Engineer: We have an antibody Fv against a bacterial BrnT family toxin.

Target: MQFSSFQWDAGNWPKCGAHGLTKQEIEAVFHAGPGIAPDLKHSASEIRQIAVGRASNGRPVFIAFVLRRIDRMILVRPVSARYMHAKEAKRYETQSSNS

Starting design: VH: EVQLVQSGAEVKKPGESLKISCKGSGYSFIMYHIGWVRQMPGKGLEWMGIINPRISATRYSPSFQGQVTISADKSITTAYLQWSSLKASDTAMYYCARVFFTILSARVDLWGQGTLVTVSS VL: DIVMTQTPLSSPVTLGQPASISCRSSQSLLYLGVTNNLSWLQQRPGQPPRLLIYEASKRFSGVPDRFSGSGAGTDFTLKISRVEAEDVGVYYCMQLLKLPYTFGGGTKVEIK

Predicted starting complex, target first:
Amino acid sequence: MQFSSFQWDAGNWPKCGAHGLTKQEIEAVFHAGPGIAPDLKHSASEIRQIAVGRASNGRPVFIAFVLRRIDRMILVRPVSARYMHAKEAKRYETQSSNS
Amino acid sequence: EVQLVQSGAEVKKPGESLKISCKGSGYSFIMYHIGWVRQMPGKGLEWMGIINPRISATRYSPSFQGQVTISADKSITTAYLQWSSLKASDTAMYYCARVFFTILSARVDLWGQGTLVTVSS
Amino acid sequence: DIVMTQTPLSSPVTLGQPASISCRSSQSLLYLGVTNNLSWLQQRPGQPPRLLIYEASKRFSGVPDRFSGSGAGTDFTLKISRVEAEDVGVYYCMQLLKLPYTFGGGTKVEIK
């Protein structure tokens, strides 16, 4: 496993849950081995990434996150999470099953 | 088989437009990024830019920003590199390359065969 | 941009003898103190590049074990333990820590 745990505080929660995902659902996506991509549109000093995977109910999700190092721990800090819209979900389902 | 197949060689004159293609097959196209790399004759490799084909997000190297357009059509699993007005200095081999990401790293694990573009008067 | 510097520019080698290629980056490639985002590529004459080594020391699938990578931070080395005829070509280091990704200038390995 490439990370230790998650970081949640007032800076990212409940904001990260604004689109209906719980902390547990978001964390489950990372444990299930999501697709990882850099956030090409974001240019802040902290590298942002996007996780692409499925919530526990099987619905595909996007999660924007950053990594933080505290001592020897690498923490995943989610910053936003949402279910894919219908067109996005359909395309993801088609191309995911071909792999 | 997993592959990137690029369009064929091009011979152009300065001022002409050009769009070259890179078709991915045998893998889930939207789960990877596509980068474009230039190699001028007898020279090394230069990173031009990258696209996330799922959302069409791009990032260009500063020297290529505004000089080329990177795009993708995910319905046919194809990425593109295009010029609106070619210059003789655009003569080069152009590679597309597949980028794989983990949360801690990236690697280019697949390369297209290259497209030779020759721009001469 | 992260500048990548390779030495030597050319490495003529007797068949069966070792070769060693150095790569130095202008910034540390060690992400979060854990992972060196440095790859080595091989470009045989007339062919596209191919991945040999990623994360400084991990051999990519199908790459012979005579290729090994080492180093950390800003200093990296590719070694070929016994050079074979098929190893002729140009080798590039590449950093994948920060966009734009950048390459070293290349090292030509040739048989003398």

How does it sit?

Analyst: All structures and outcomes here are computed predictions, not laboratory measurements. HC and LC mark the binder's heavy and light chains, and each chain is numbered sequentially.

The binder covers the target's strands. HC Phe101 and Ile103, in CDR-H3, meet a nonpolar patch including target Ile36, Pro38, Phe65 and Leu67, while CDR-L1 covers target Leu67 and Ile74. CDR-H2 gathers around Leu40 in a target loop, and CDR-H1 reaches Tyr92 and Gln95 on a target helix.

Engineer: What does LC L32D do?

Analyst: LC Leu32 rests against target Leu67 and Ile74, and its backbone hydrogen-bonds to target Arg69. With aspartate, predicted binding is far weaker. No reliable placement of the binder emerges, so the new contacts are unknown, but a charge is probably costly against those nonpolar side chains. The starting design stays.

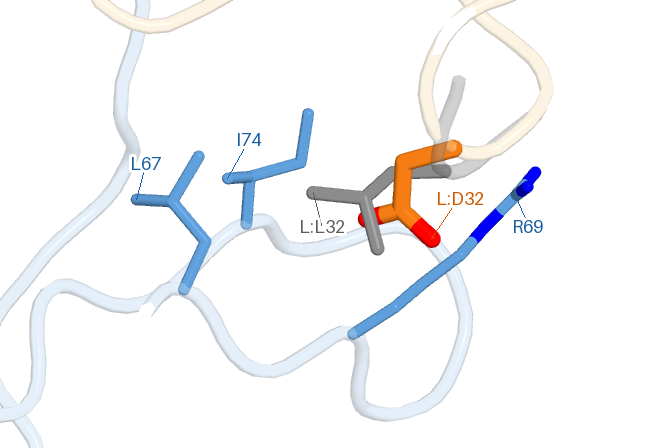
LC L32D near target Leu67, Arg69 and Ile74, with the old side chain gray, the new one orange and target residues blue. The close-ups each come from a single predicted structure, whose polar contacts are dashed; only those that persist from model to model count as bonds in the text.

Engineer: What about HC N52D with HC I103L?

Analyst: HC Asn52 only grazes target Ala37 and Leu40. HC Ile103 contacts target Gln2, Phe3, Ile36, Phe65 and Leu67, and its backbone bonds to Gln49. The pair is predicted to strengthen binding and becomes the best design so far. HC Asp52 settles against target Leu40, while HC Leu103 keeps all those contacts except Gln2. The fit may be closer, but neither change can be credited alone.

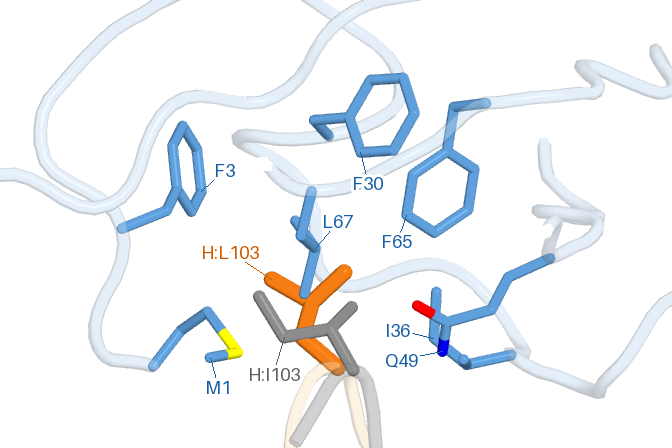
HC I103L among target Phe3, Ile36, Gln49, Phe65 and Leu67.

Engineer: From there, how does HC F101L fare?

Analyst: HC Phe101 lies across target Ile36, Ala37 and Pro38. The change is expected to hurt, so phenylalanine stays. Leucine reaches the same residues, but a broad, flat ring probably covers this stretch of strand more fully.

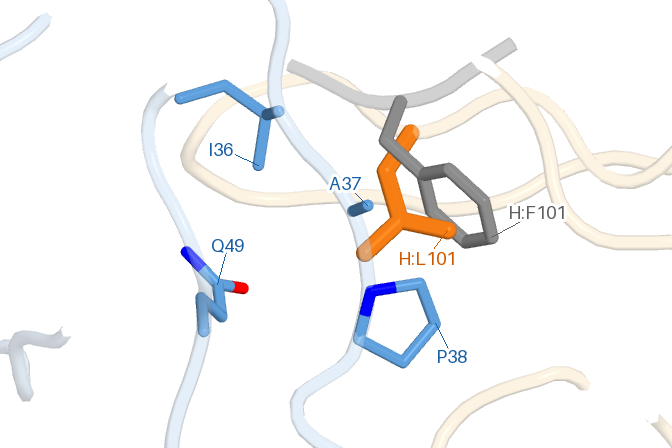
HC F101L beside target Ile36, Ala37 and Pro38.

Engineer: And HC A57G together with LC L99Q?

Analyst: HC Ala57 touches target Leu40 and Lys41, and LC Leu99 just brushes Leu40. Predicted binding is about the same, and neither is kept. The glycine makes only faint contact and the glutamine nothing lasting. New hydrogen bonds may compensate, from HC His33 to the backbone of target Pro38 and from the backbone of HC Ile55 to target Lys41.

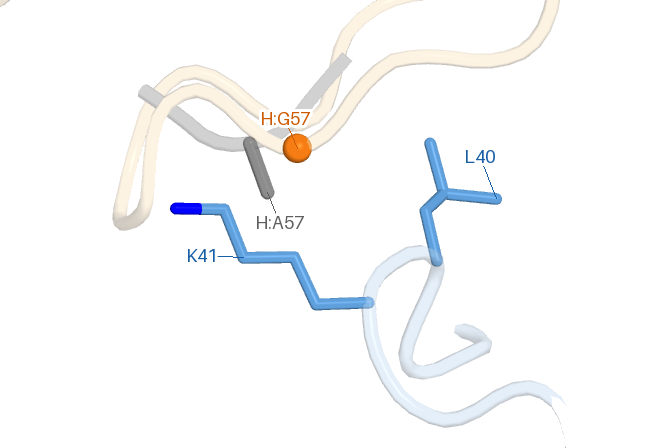
HC A57G next to target Leu40 and Lys41.

Engineer: What happens with HC L103D?

Analyst: HC Leu103 sits among target Phe3, Ile36, Phe65 and Leu67. Aspartate leaves predicted binding essentially unchanged. Of those partners it retains only Leu67, but it reaches target Met1 and bonds to the backbone of Gln2, while its own backbone still bonds to Gln49. Contacts at the target's N-terminus may offset the lost packing. Leucine remains.

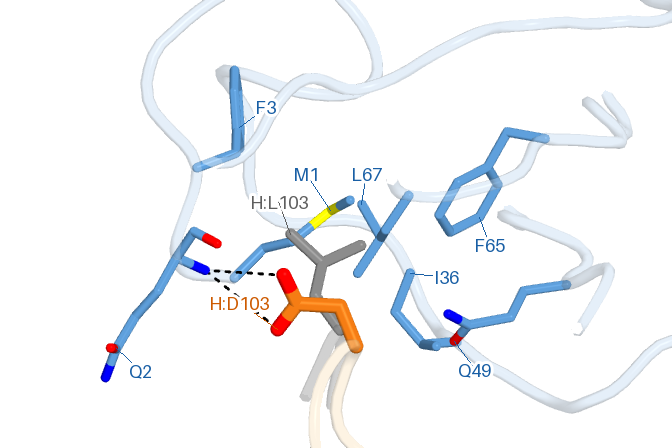
HC L103D with target Met1, Gln2, Phe3, Gln49 and Leu67.

Engineer: Suppose the step is HC D52M plus HC R59S.

Analyst: HC Asp52 leans on target Leu40, and HC Arg59 hydrogen-bonds to that residue's backbone. The pair is expected to make little difference and is not carried forward. Methionine contacts target Ala37 and Leu40, and serine touches Leu40, but the hydrogen bond goes, as does the contact of HC Ile50 with Leu40. Gains and losses plausibly cancel.

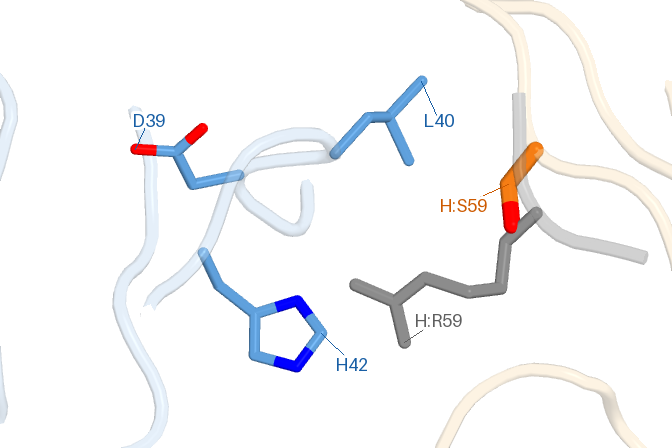
HC R59S by target Asp39, Leu40 and His42.

Engineer: How about HC S28N and HC M31F, both in CDR-H1?

Analyst: In the best design so far, HC Ser28 skims target Gln95, Ser96 and Ser99, and HC Met31 touches target Val52. Predicted binding holds about level, so both stay as they were. Asparagine meets target Ser96, and phenylalanine lies against Tyr92 instead of Val52, apparently an even trade.

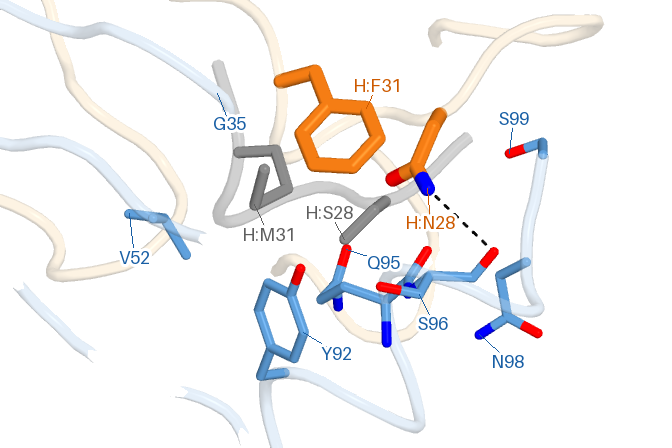
HC S28N and M31F near target Val52, Tyr92, Gln95 and Ser96.

Engineer: What comes of LC V34G?

Analyst: LC Val34 rests on target Ile74. Removing its side chain has little effect on predicted binding. Glycine makes no stable contact, and HC Leu103 loses target Ile36, but HC Leu104 now meets Ile74 and may stand in for the valine. The change is not adopted.

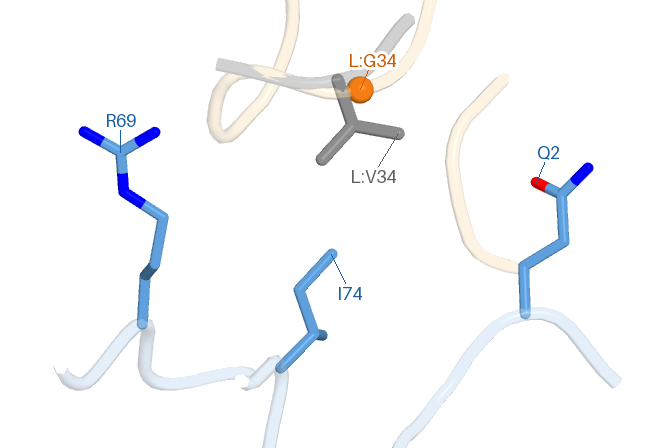
LC V34G with target Gln2, Arg69 and Ile74.

Engineer: And HC I50L combined with HC F101R?

Analyst: HC Ile50 contacts target Leu40, and HC Phe101 covers target Ile36, Ala37 and Pro38. This step is predicted to weaken binding and is dropped. Both new residues keep those partners, and arginine even adds a hydrogen bond to target Gln49. Loss of the ring is a reasonable suspect, given HC F101L, though HC I50L may contribute.

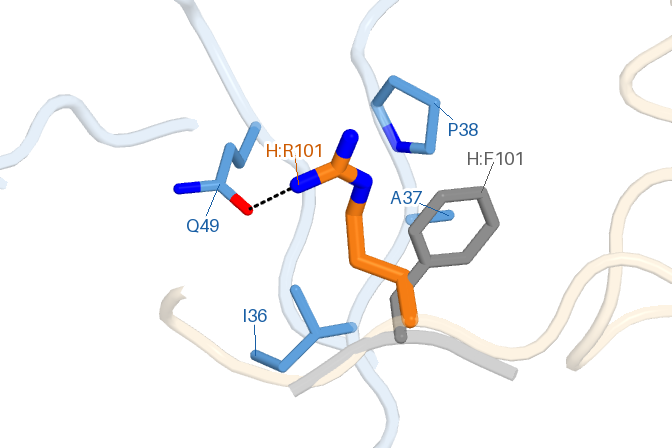
HC F101R alongside target Ile36, Ala37, Pro38 and Gln49.

Engineer: What does LC Y31L bring?

Analyst: LC Tyr31 lies against target Ile47 and Leu67. Predicted binding is similar with leucine, and tyrosine is retained. The leucine only just reaches Ile47, and HC Leu103 loses target Ile36. The contacts don't explain why these losses cost so little.

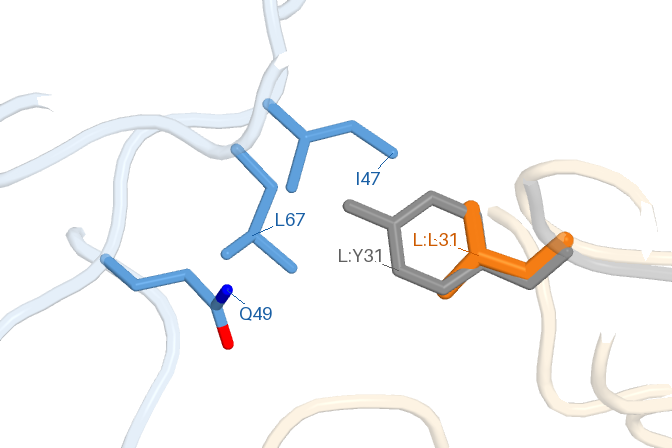
LC Y31L near target Ile47, Gln49 and Leu67.

Engineer: How does HC H33N turn out?

Analyst: HC His33 presses against target Ala37, Pro38 and Leu40. Asparagine is expected to help, and it joins the best design so far. It touches those same residues only lightly, so added contact is not the explanation. Perhaps histidine crowds this spot, or its polar ring is costly to bury.

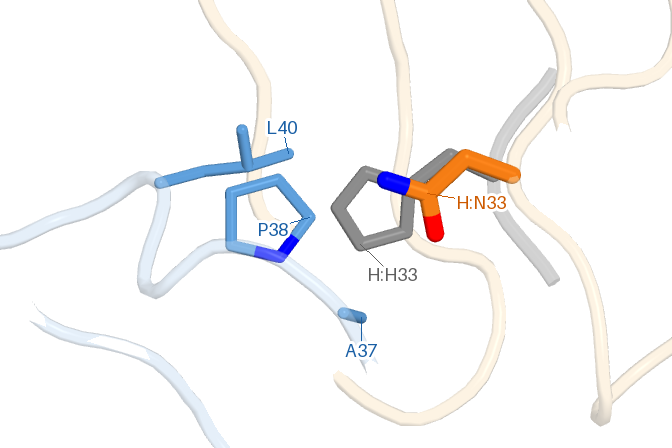
HC H33N facing target Ala37, Pro38 and Leu40.

Engineer: On that background, what about HC S28N alone?

Analyst: HC Ser28 now has glancing contact with target Gln95, Asn98 and Ser99. Predicted binding hardly moves, so serine stays. Asparagine fits against target Gln95 and Ser96 and hydrogen-bonds to the latter. Elsewhere, HC Met31 replaces HC Arg54 against target Val52, HC Ile55 gains target Lys41, and HC Ile30 loses target Gln95. Contacts seem to be redistributed without net benefit.

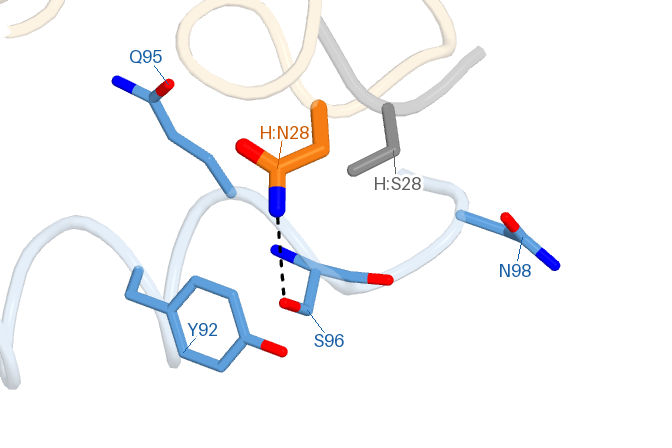
HC S28N beside target Gln95, Ser96 and Asn98.

Engineer: And LC L99T?

Analyst: LC Leu99 sits at the fringe of target Leu40. Threonine is expected neither to help nor to hurt, and is left out. Like glutamine earlier, it finds no consistent partner, which suggests this position contributes little.

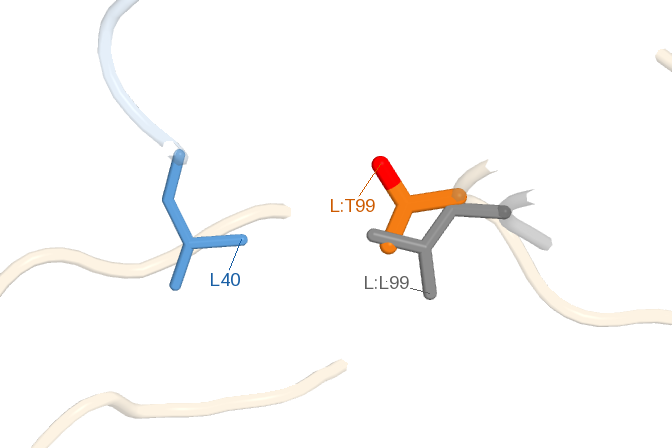
LC L99T with target Leu40.

Engineer: What follows from HC I30L with HC D52Y?

Analyst: HC Ile30 contacts target Gln95, while HC Asp52 at this point only brushes target Ala37 and Leu40. Predicted binding is far weaker, and the pair is discarded. Leucine makes scant contact with target Arg91, Tyr92 and Gln95, and tyrosine lies on Pro38 and Leu40. HC Ile50 loses target Leu40, HC Ala57 loses target Lys41, and LC Tyr31 loses target Leu67. The bulky ring may displace its neighbors, but the two changes cannot be separated.

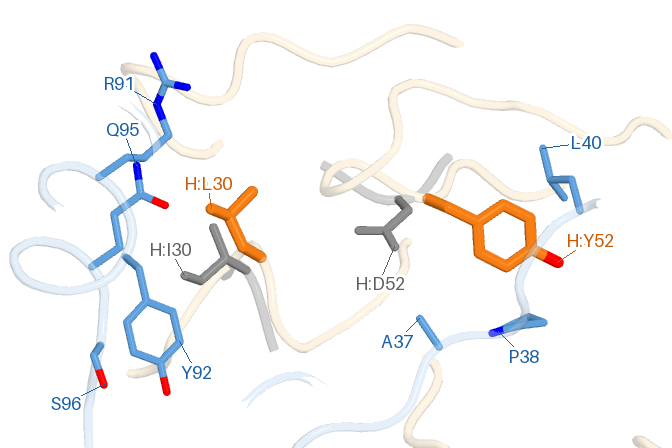
HC I30L and D52Y with target Pro38, Leu40, Arg91, Tyr92 and Gln95.

Engineer: How does LC Y31F compare?

Analyst: LC Tyr31 still contacts target Ile47 and Leu67 in the best design so far. Predicted binding is much the same with phenylalanine. It keeps both contacts, so the hydroxyl appears dispensable. Tyrosine carries on.

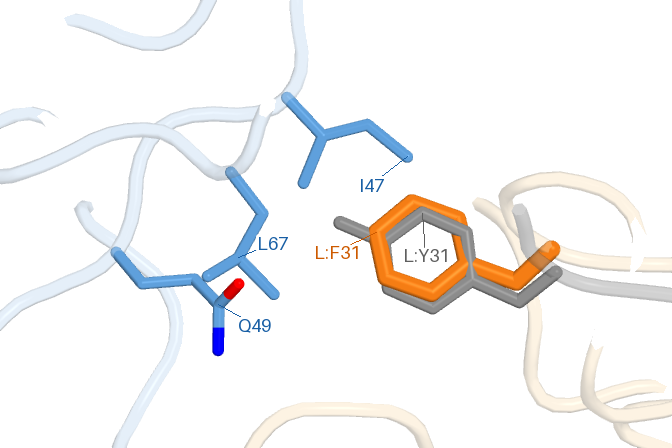
LC Y31F against target Ile47 and Leu67.

Engineer: What about HC R54L?

Analyst: HC Arg54 touches target Val52. Leucine is predicted to strengthen binding and is carried forward. It nestles against target Phe62 and Tyr92, and its backbone hydrogen-bonds to target Arg91. A compact nonpolar side chain probably suits those aromatic rings, and removing a positive charge near Arg91 may also matter.

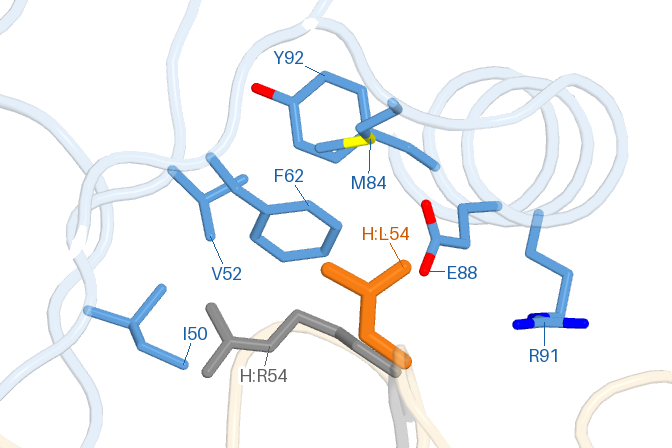
HC R54L among target Val52, Phe62, Arg91 and Tyr92.

Engineer: And HC I51P?

Analyst: HC Ile51 has only marginal contact with target Leu40. With proline, predicted binding is weaker, so isoleucine stays. Proline's own contact is just as marginal, and HC Asp52 gains contact with Leu40. However, HC Ile50 loses Leu40, and HC Ser28 and Arg59 lose hydrogen bonds to the backbones of target Gln95 and Asp39, respectively. Proline restricts the backbone and lacks an amide hydrogen, so it may distort the base of CDR-H2.

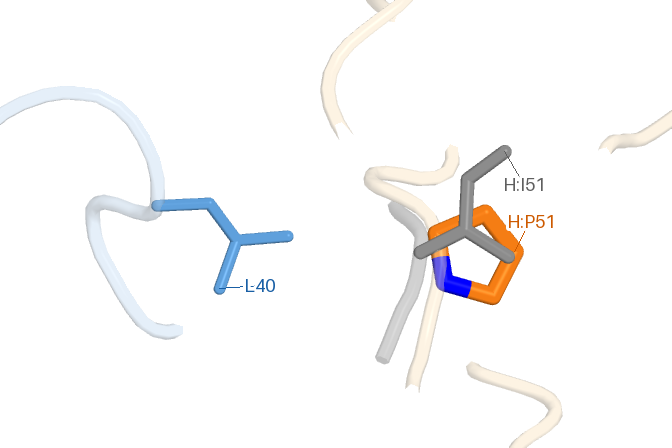
HC I51P near target Leu40.

Engineer: Which design comes out best overall?

Analyst: The one carrying HC H33N, N52D, R54L and I103L, with LC unchanged. Its predicted binding is far stronger than that of the starting design, and its interface is modelled with confidence.

Final design: VH: EVQLVQSGAEVKKPGESLKISCKGSGYSFIMYNIGWVRQMPGKGLEWMGIIDPLISATRYSPSFQGQVTISADKSITTAYLQWSSLKASDTAMYYCARVFFTLLSARVDLWGQGTLVTVSS VL: DIVMTQTPLSSPVTLGQPASISCRSSQSLLYLGVTNNLSWLQQRPGQPPRLLIYEASKRFSGVPDRFSGSGAGTDFTLKISRVEAEDVGVYYCMQLLKLPYTFGGGTKVEIK

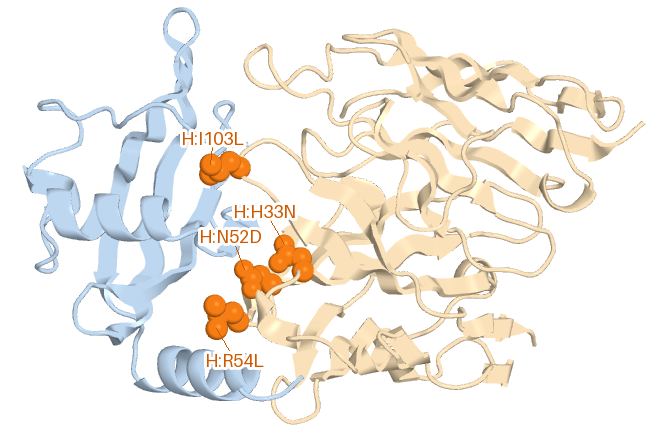
The whole final complex, with the target pale blue, the binder pale orange and side chains that differ from the start as orange spheres.

Engineer: So what does this target want from a binder?

Analyst: The predictions favor nonpolar cover for its strands, especially an aromatic ring at HC 101 over target Ile36 to Pro38, and leucine at LC 32 against target Leu67 and Ile74. They also favor leucine at HC 54 against target Phe62 and Tyr92. Around target Leu40, HC Ile50 and Ala57 supply packing and HC Arg59 bonds to the loop's backbone, while nearby HC 33 does better as asparagine than as the larger histidine.

HC Asp52 and Leu103 are favored as a pair, although HC 103 also tolerates aspartate, and its backbone bond to target Gln49 persists with each replacement. HC 28 and LC 31, 34 and 99 accept the changes tried without predicted gain.

The predictions argue against aspartate at LC 32, giving up the ring at HC 101, proline at HC 51, and tyrosine at HC 52 combined with leucine at HC 30. They favor side chains whose size and chemistry suit the local surface, and an extra contact or hydrogen bond is not enough by itself.